Side-chain substitutions in a minibinder against tetratricopeptide repeat protein 32

The target is tetratricopeptide repeat protein 32 from Ostreidae.

Target sequence: MNLFIILGNRERSEKLALAFNNRGFLKYKAVDFDGAITDYTESLKLNTSSCITYYNRGTVLYRLSKFDDAIMDMKKALSLDPSFEPAQTGLRCAQQDRENKLKRGW

Starting binder sequence: MDEEELLEILLEIARLILERFRRDGDDENTDIVSRAIDVGIRLLRSDDEDRVSRLFQLIGFAFRLYRRFFGDDPDFFLYSLE

A model of the two together, with the target as the first chain:
Amino acid sequence: MNLFIILGNRERSEKLALAFNNRGFLKYKAVDFDGAITDYTESLKLNTSSCITYYNRGTVLYRLSKFDDAIMDMKKALSLDPSFEPAQTGLRCAQQDRENKLKRGW
Amino acid sequence: MDEEELLEILLEIARLILERFRRDGDDENTDIVSRAIDVGIRLLRSDDEDRVSRLFQLIGFAFRLYRRFFGDDPDFFLYSLE
């Protein structure tokens, strides 16, 4: 009994990180962007090296025009997987849109 | 981080999936996900030592079904970790 509990702690942490990421994705699809960011953030507390989860949070932050925060998440995703093309595109888009916002005085 | 928190989040995932199929009028997949929720409620109330793994498998199936029908956004690339 106690062995199953001990073996389950790491597995529960991994499963909980996946559950938060999956709920965050569903909240994003339901246009609950704040809820999605909260769930992705909880997932990253449990799995600090998920390229996909950093990219997912960065994408939602970009949708909210939080470009500095999106850039940070896209860069973190790329530090974990430099070949992840969606994060390369997301970084470029966030940087460009931040530059456009600054030109217009926002 | 306890087992009940994970089980409750997994059931909420199933309910979000159910709502999406219901909104689209997909009665077949609504019924499939609804039955999975019923099983999950029974697992939540049981002392089955495998209940976390079994519920995770059930919700994983429901999530894969969701992705099949409402899948990826081509302009945003989001994954579930599976």
């Amino acid at each position: 009994m106690n062995l199953f509990i001990i073996l389950g702690n790491r597995e529960r942490s991994e499963k909980l990180a996946l559950a938060f990421n999956n709920r965050g994705f569903l909240k994003y699809k339901a246009v609950d962007f704040d809820g999605a960011i909260t769930d992705y953030t909880e997932s990253l507390k449990l799995n600090t090296s998920s390229c996909i989860t950093y990219y997912n949070r960065g994408t939602v932050l970009y949708r909210l025009s939080k470009f500095d925060d999106a850039i940070m998440d896209m860069k973190k995703a790329l530090s974990l997987d430099p070949s992840f093309e969606p994060a390369q595109t997301g970084l470029r888009c966030a940087q460009q849109d931040r530059e456009n916002k600054l030109k217009r005085g926002w | 981080m306890d087992e009940e928190e994970l089980l409750e989040i997994l059931l909420e995932i199933a309910r979000l999936i159910l709502e999406r199929f219901r909104r689209d009028g997909d009665d077949e997949n609504t019924d499939i996900v609804s039955r999975a929720i019923d099983v999950g409620i029974r697992l939540l109330r049981s002392d089955d030592e495998d209940r976390v793994s079994r519920l995770f498998q059930l919700i994983g199936f429901a999530f894969r079904l969701y992705r099949r029908f409402f899948g990826d956004d081509p302009d945003f690339f989001l994954y579930s970790l599976e």

All structures here are computed models of the target with its binder, and every binding outcome is a prediction drawn from them, not a measurement.

The first design combines L6K and L10A in binder helix 1 and is predicted to bind far more weakly than the parent sequence. L6 originally rests against target K15 and L16, L10 has no consistent target contact, and the variant cannot be placed reliably. A lysine beside target K15 may be repelled, or the alanine may loosen the binder's own fold.

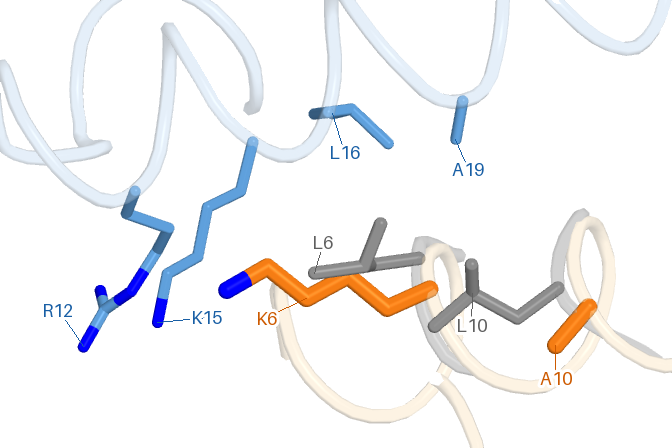
L6K and L10A near target R12, K15, L16 and A19, with old side chains in gray, new ones in orange and target residues in blue. The close-ups each come from a single predicted structure, whose polar contacts are dashed; the text counts only contacts that most of the models share.

According to the model, L78A in the binder's C-terminal loop leaves the interface about as strong as before. Leucine lies against target F25, Y28 and N56, whereas alanine reaches only F25, so the lost contacts appear to contribute little on balance. The parent sequence is kept.

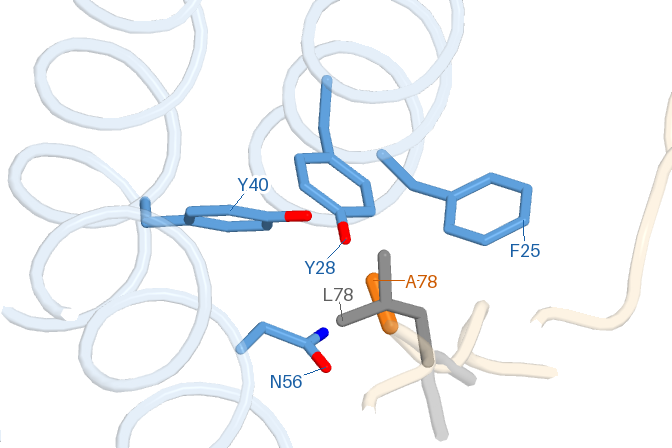
L78A with target F25, Y28, Y40 and N56.

Y66E with Y79I is expected to weaken the complex greatly. Y66, in binder helix 3, covers target F25, L26 and K29, while Y79, in the loop, meets target I52 and F84 and hydrogen-bonds to N56 through its backbone. The variant has no dependable binding mode. Losing either ring could be responsible, and glutamate is probably a poor partner for F25 and L26.

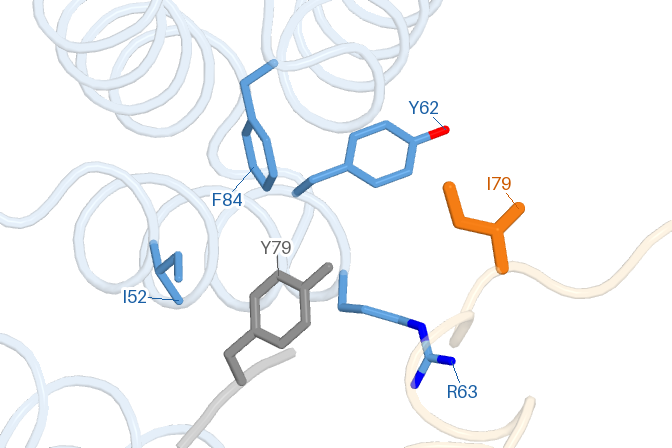
Y79I, laid onto the earlier pose, with target I52, Y62, R63 and F84.

The L78S substitution seems to help, improving predicted binding. Serine gives up the leucine's contacts with target F25, Y28 and N56 and makes no lasting ones of its own, so the contacts do not explain the gain. Since alanine brings no benefit, the polar hydroxyl may matter, perhaps by letting the loop settle differently. This design becomes the parent sequence.

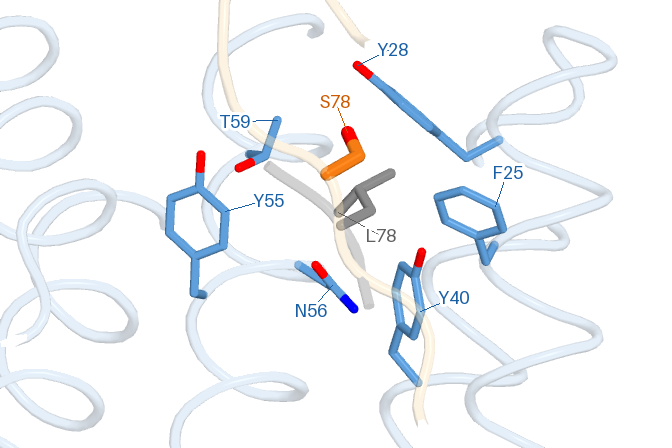
L78S with target F25, Y28, Y55, N56 and T59.

A design carrying F63V and S78L is predicted to bind more weakly than the parent sequence. F63, in binder helix 3, spans target N22, F25 and L26, and valine loses all three. The binder shifts, bringing the restored L78 against target N22 and F25 and helix 1 against target N2 and F4. Because the design also undoes a favorable substitution, the loss cannot be assigned to F63V alone.

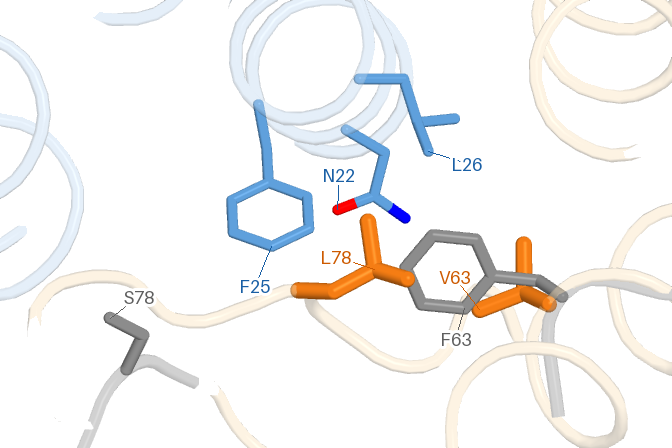
S78L and F63V, with the old binder laid onto the new pose, near target N22, F25 and L26.

The model indicates that L6V with F76M weakens the interface severely. In helix 1, valine keeps target L16 but loses K15. In the loop, F76 of the parent sequence sits among target Y55, T59, Y62, G90 and C93, of which methionine retains only Y62. Both sites lose contact, and either may account for the decline.

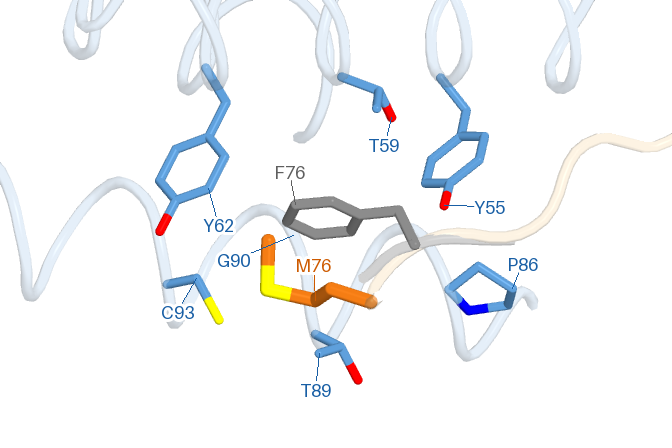
F76M with target Y55, T59, Y62, G90 and C93.

F76I with S80A, both in the loop, is expected to weaken the complex. Isoleucine only grazes target Y28 and Y55, leaving most of the ring's former site. Alanine reaches target F25, where serine had no regular partner, and binder I13 gains target N22. These small additions may not make up for the ring, although the two substitutions are not separated.

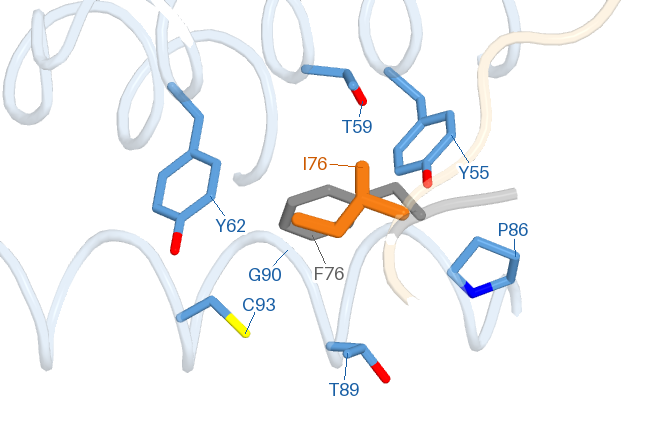
F76I with target Y55, T59, Y62, G90 and C93.

On its own, F76L seems to hurt predicted binding. Leucine holds none of the phenylalanine's contacts, and binder Y66 also loses target F25 and K29. Methionine, isoleucine and leucine all fail to reproduce the ring's fit, which suggests that a flat aromatic shape matters here beyond simple hydrophobicity.

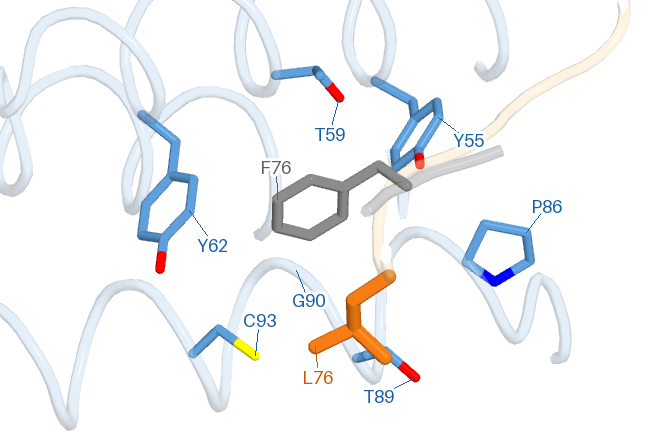
F76L with target Y55, T59, Y62, G90 and C93.

The design with E3D and I9V in helix 1 is predicted to bind more strongly than the parent sequence. Aspartate forms a salt bridge with target R12, which E3 makes in the starting binder but no longer maintains in the parent sequence. Valine preserves the isoleucine's contacts with target A19, F20 and R23, while binder F76 loses target T59. The recovered charge pair is a plausible cause, though neither substitution is tested alone. Both are carried forward into the new parent sequence.

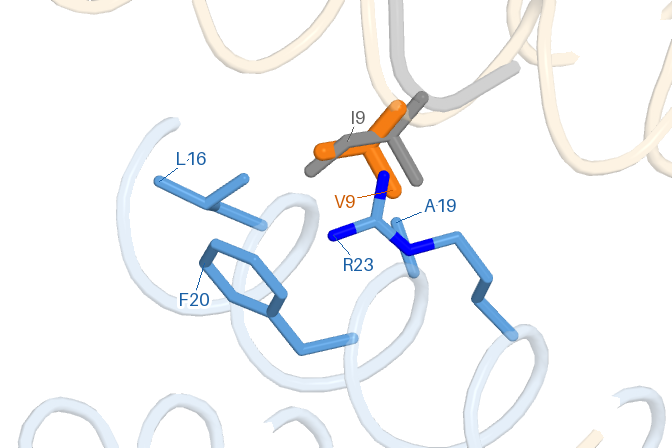
I9V with target L16, A19, F20 and R23.

In the model, S80F weakens the interface. The loop serine now lies against target F25, whereas phenylalanine merely brushes target N22. The ring is probably too bulky to take the serine's place, so the parent sequence is retained.

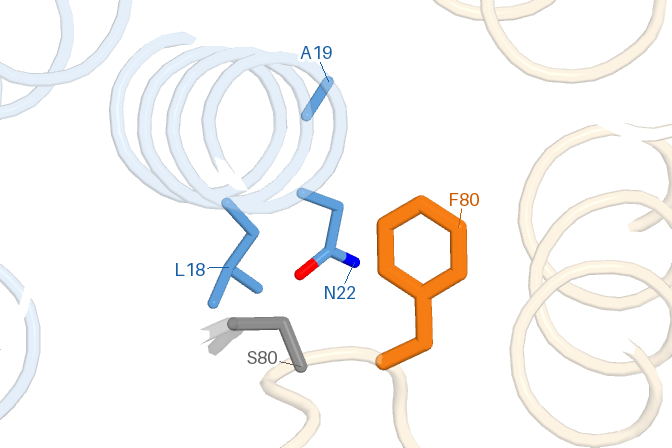
S80F, with the old binder laid onto the new pose, near target L18, A19 and N22.

E5H with L81Q is expected to leave the strength of the complex essentially unchanged. In helix 1, histidine keeps target F20 but loses L16. At the end of the loop, glutamine keeps target I52 but loses N21 and a backbone hydrogen bond to N22. These contacts appear dispensable, but with no gain, neither substitution is adopted.

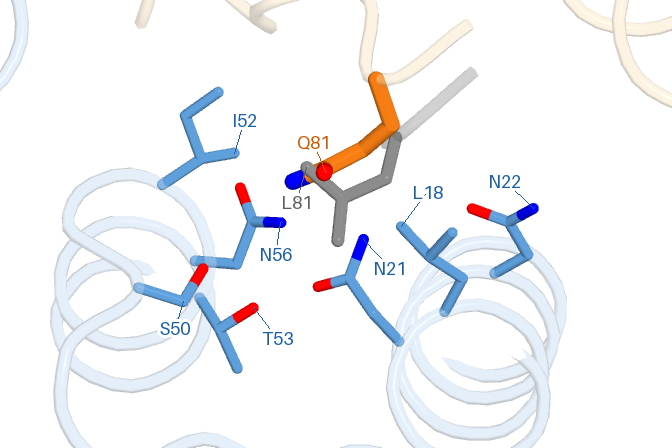
L81Q with target L18, N21, N22 and I52.

The D73N substitution seems to do nothing to predicted binding. This loop aspartate has only a marginal contact with target K29, and asparagine has no persistent partner. The salt bridge to target R63 in the starting binder is already absent, which may be why the charge is expendable. The parent sequence stands.

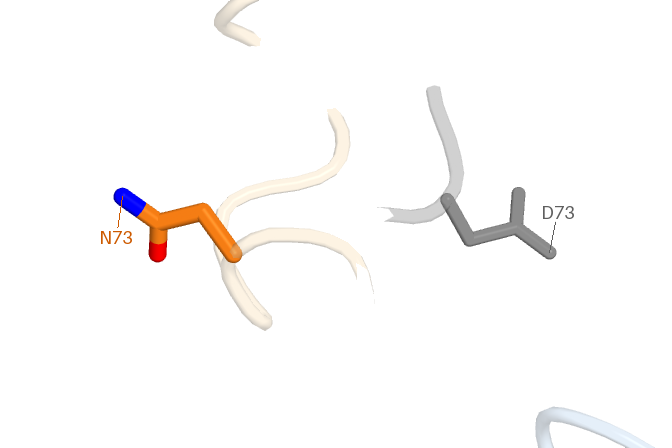
D73N, with the old binder laid onto the new pose and no target residue close enough to be drawn.

A design pairing E12D with S80F is predicted to bind more weakly than the parent sequence. In helix 1, aspartate preserves the salt bridge to target R23 but loses the glutamate's side-chain packing against it. F80 again gives up the serine's contact with target F25. S80F is unfavorable alone, so this result says little about E12D.

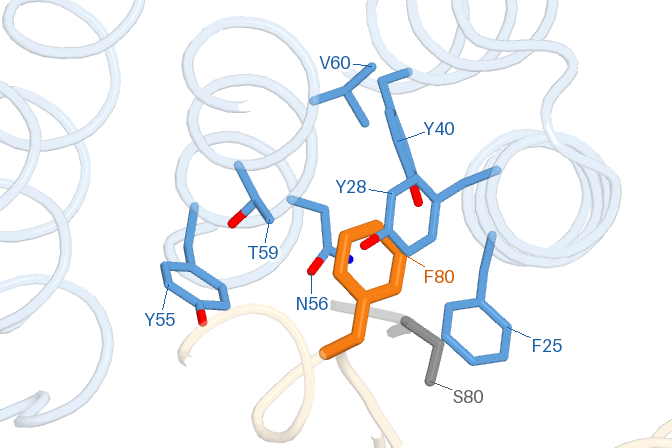
S80F, with the old binder laid onto the new pose, near target F25, Y28, Y55 and N56.

The model finds that I17V in helix 1 leaves the interface intact. Both side chains touch target L26, so the smaller hydrophobic residue appears sufficient. It offers no advantage and is not carried forward.

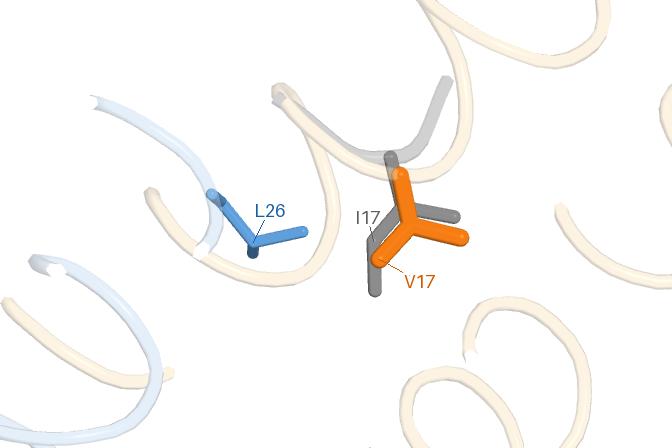
I17V with target L26.

I13Y, one helical turn away, is expected to weaken the complex greatly. Isoleucine fits against target A19, R23 and L26. Tyrosine keeps L26 and adds a contact and hydrogen bond with N22, but loses A19 and R23. Along the helix, binder V9 gains target L16, binder L16 gains target K27, and binder E5 loses target F20. The large ring probably disturbs the seating of the helix by more than a hydrogen bond can repay.

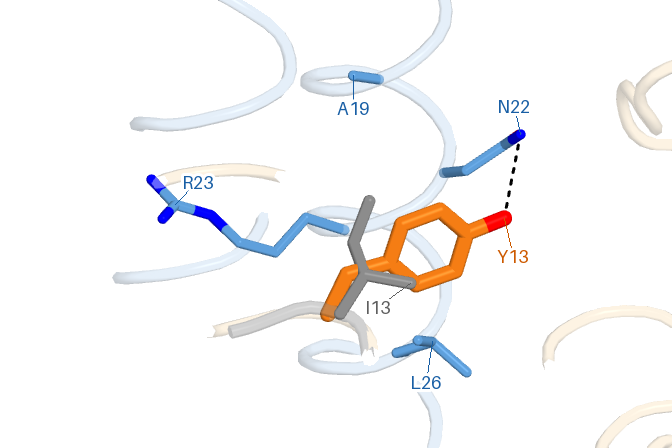
I13Y with target A19, N22, R23 and L26.

Together, E12M and Y79W seem to hurt predicted binding badly. E12 forms the salt bridge to target R23, and Y79 lies against target Y55, F84 and P86 with a backbone hydrogen bond to N56. The model finds no reliable placement for the variant. Methionine cannot pair with arginine by charge and tryptophan may overfill the tyrosine's site, but their effects cannot be distinguished.

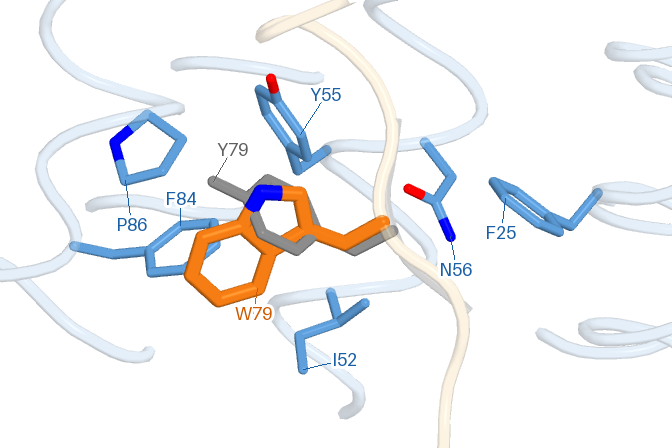
Y79W with target I52, Y55, N56, F84 and P86.

The D75E design is predicted to bind about as strongly as the parent sequence, which is kept. Neither acidic side chain engages the target consistently from this loop position, so the extra length presumably finds nothing to act on.

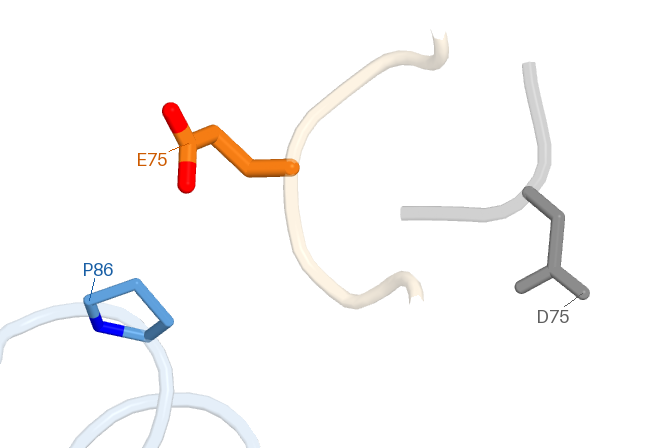
D75E, with the old binder laid onto the new pose, near target P86.

The model suggests that L6I with F77E weakens the interface, and both are set aside. In helix 1, isoleucine keeps target L16 but trades K15 for R12, and binder E5 loses target F20. In the loop, glutamate retains the backbone hydrogen bond to target Y55 but loses the one to T59, along with the ring's contacts with T59 and Y62. A charged side chain may suit this uncharged surface poorly, though L6I could also contribute.

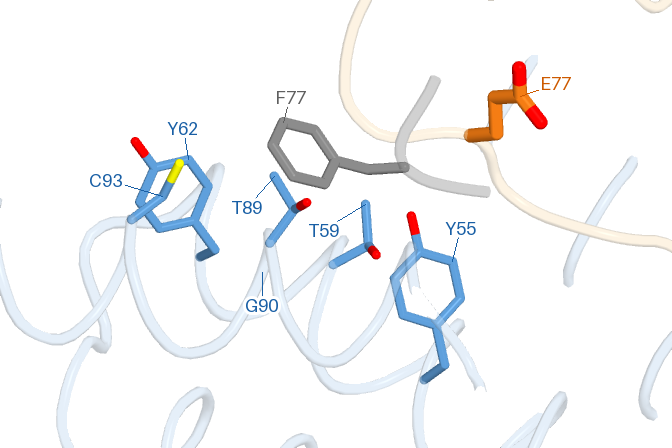
F77E with target Y55, T59, Y62, G90 and C93.

The best design overall carries E3D, I9V and L78S. It has a confidently modeled interface and is predicted to bind far better than the starting binder.

Final binder sequence: MDDEELLEVLLEIARLILERFRRDGDDENTDIVSRAIDVGIRLLRSDDEDRVSRLFQLIGFAFRLYRRFFGDDPDFFSYSLE

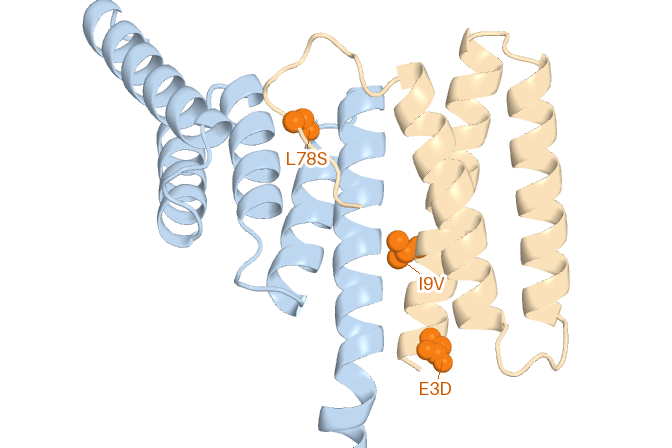
The final complex, with the target in pale blue, the binder in pale orange and side chains that differ from the start as orange spheres.

For this target, the predictions favor a first helix that lays aliphatic side chains, L6, V9 and I13, along the target surface from K15 to L26, with acidic residues at positions 3 and 12 to meet target R12 and R23. Position 17 accepts isoleucine or valine, whereas a bulky ring at 13 is to be avoided. From helix 3, F56 meets target K15 and L18, and F63 and Y66 cover target F25 and L26. Keeping L6, F63 and Y66 is the cautious choice, although each is replaced only alongside another substitution.

In the loop, the predictions favor aromatic residues at 76, 77 and 79, near target Y55, T59, Y62, F84 and P86, with backbone hydrogen bonds to target Y55, N56 and T59. Only F76 is tested alone, and in the final model it retains just a backbone hydrogen bond, so its ring may partly serve to shape the loop. Small serines suit positions 78 and 80, which in the final model touch target Y28 and F25, while leucine at 78 and phenylalanine at 80 fare worse. Positions 5, 73, 75 and 81 tolerate the substitutions tried and appear to offer the most freedom.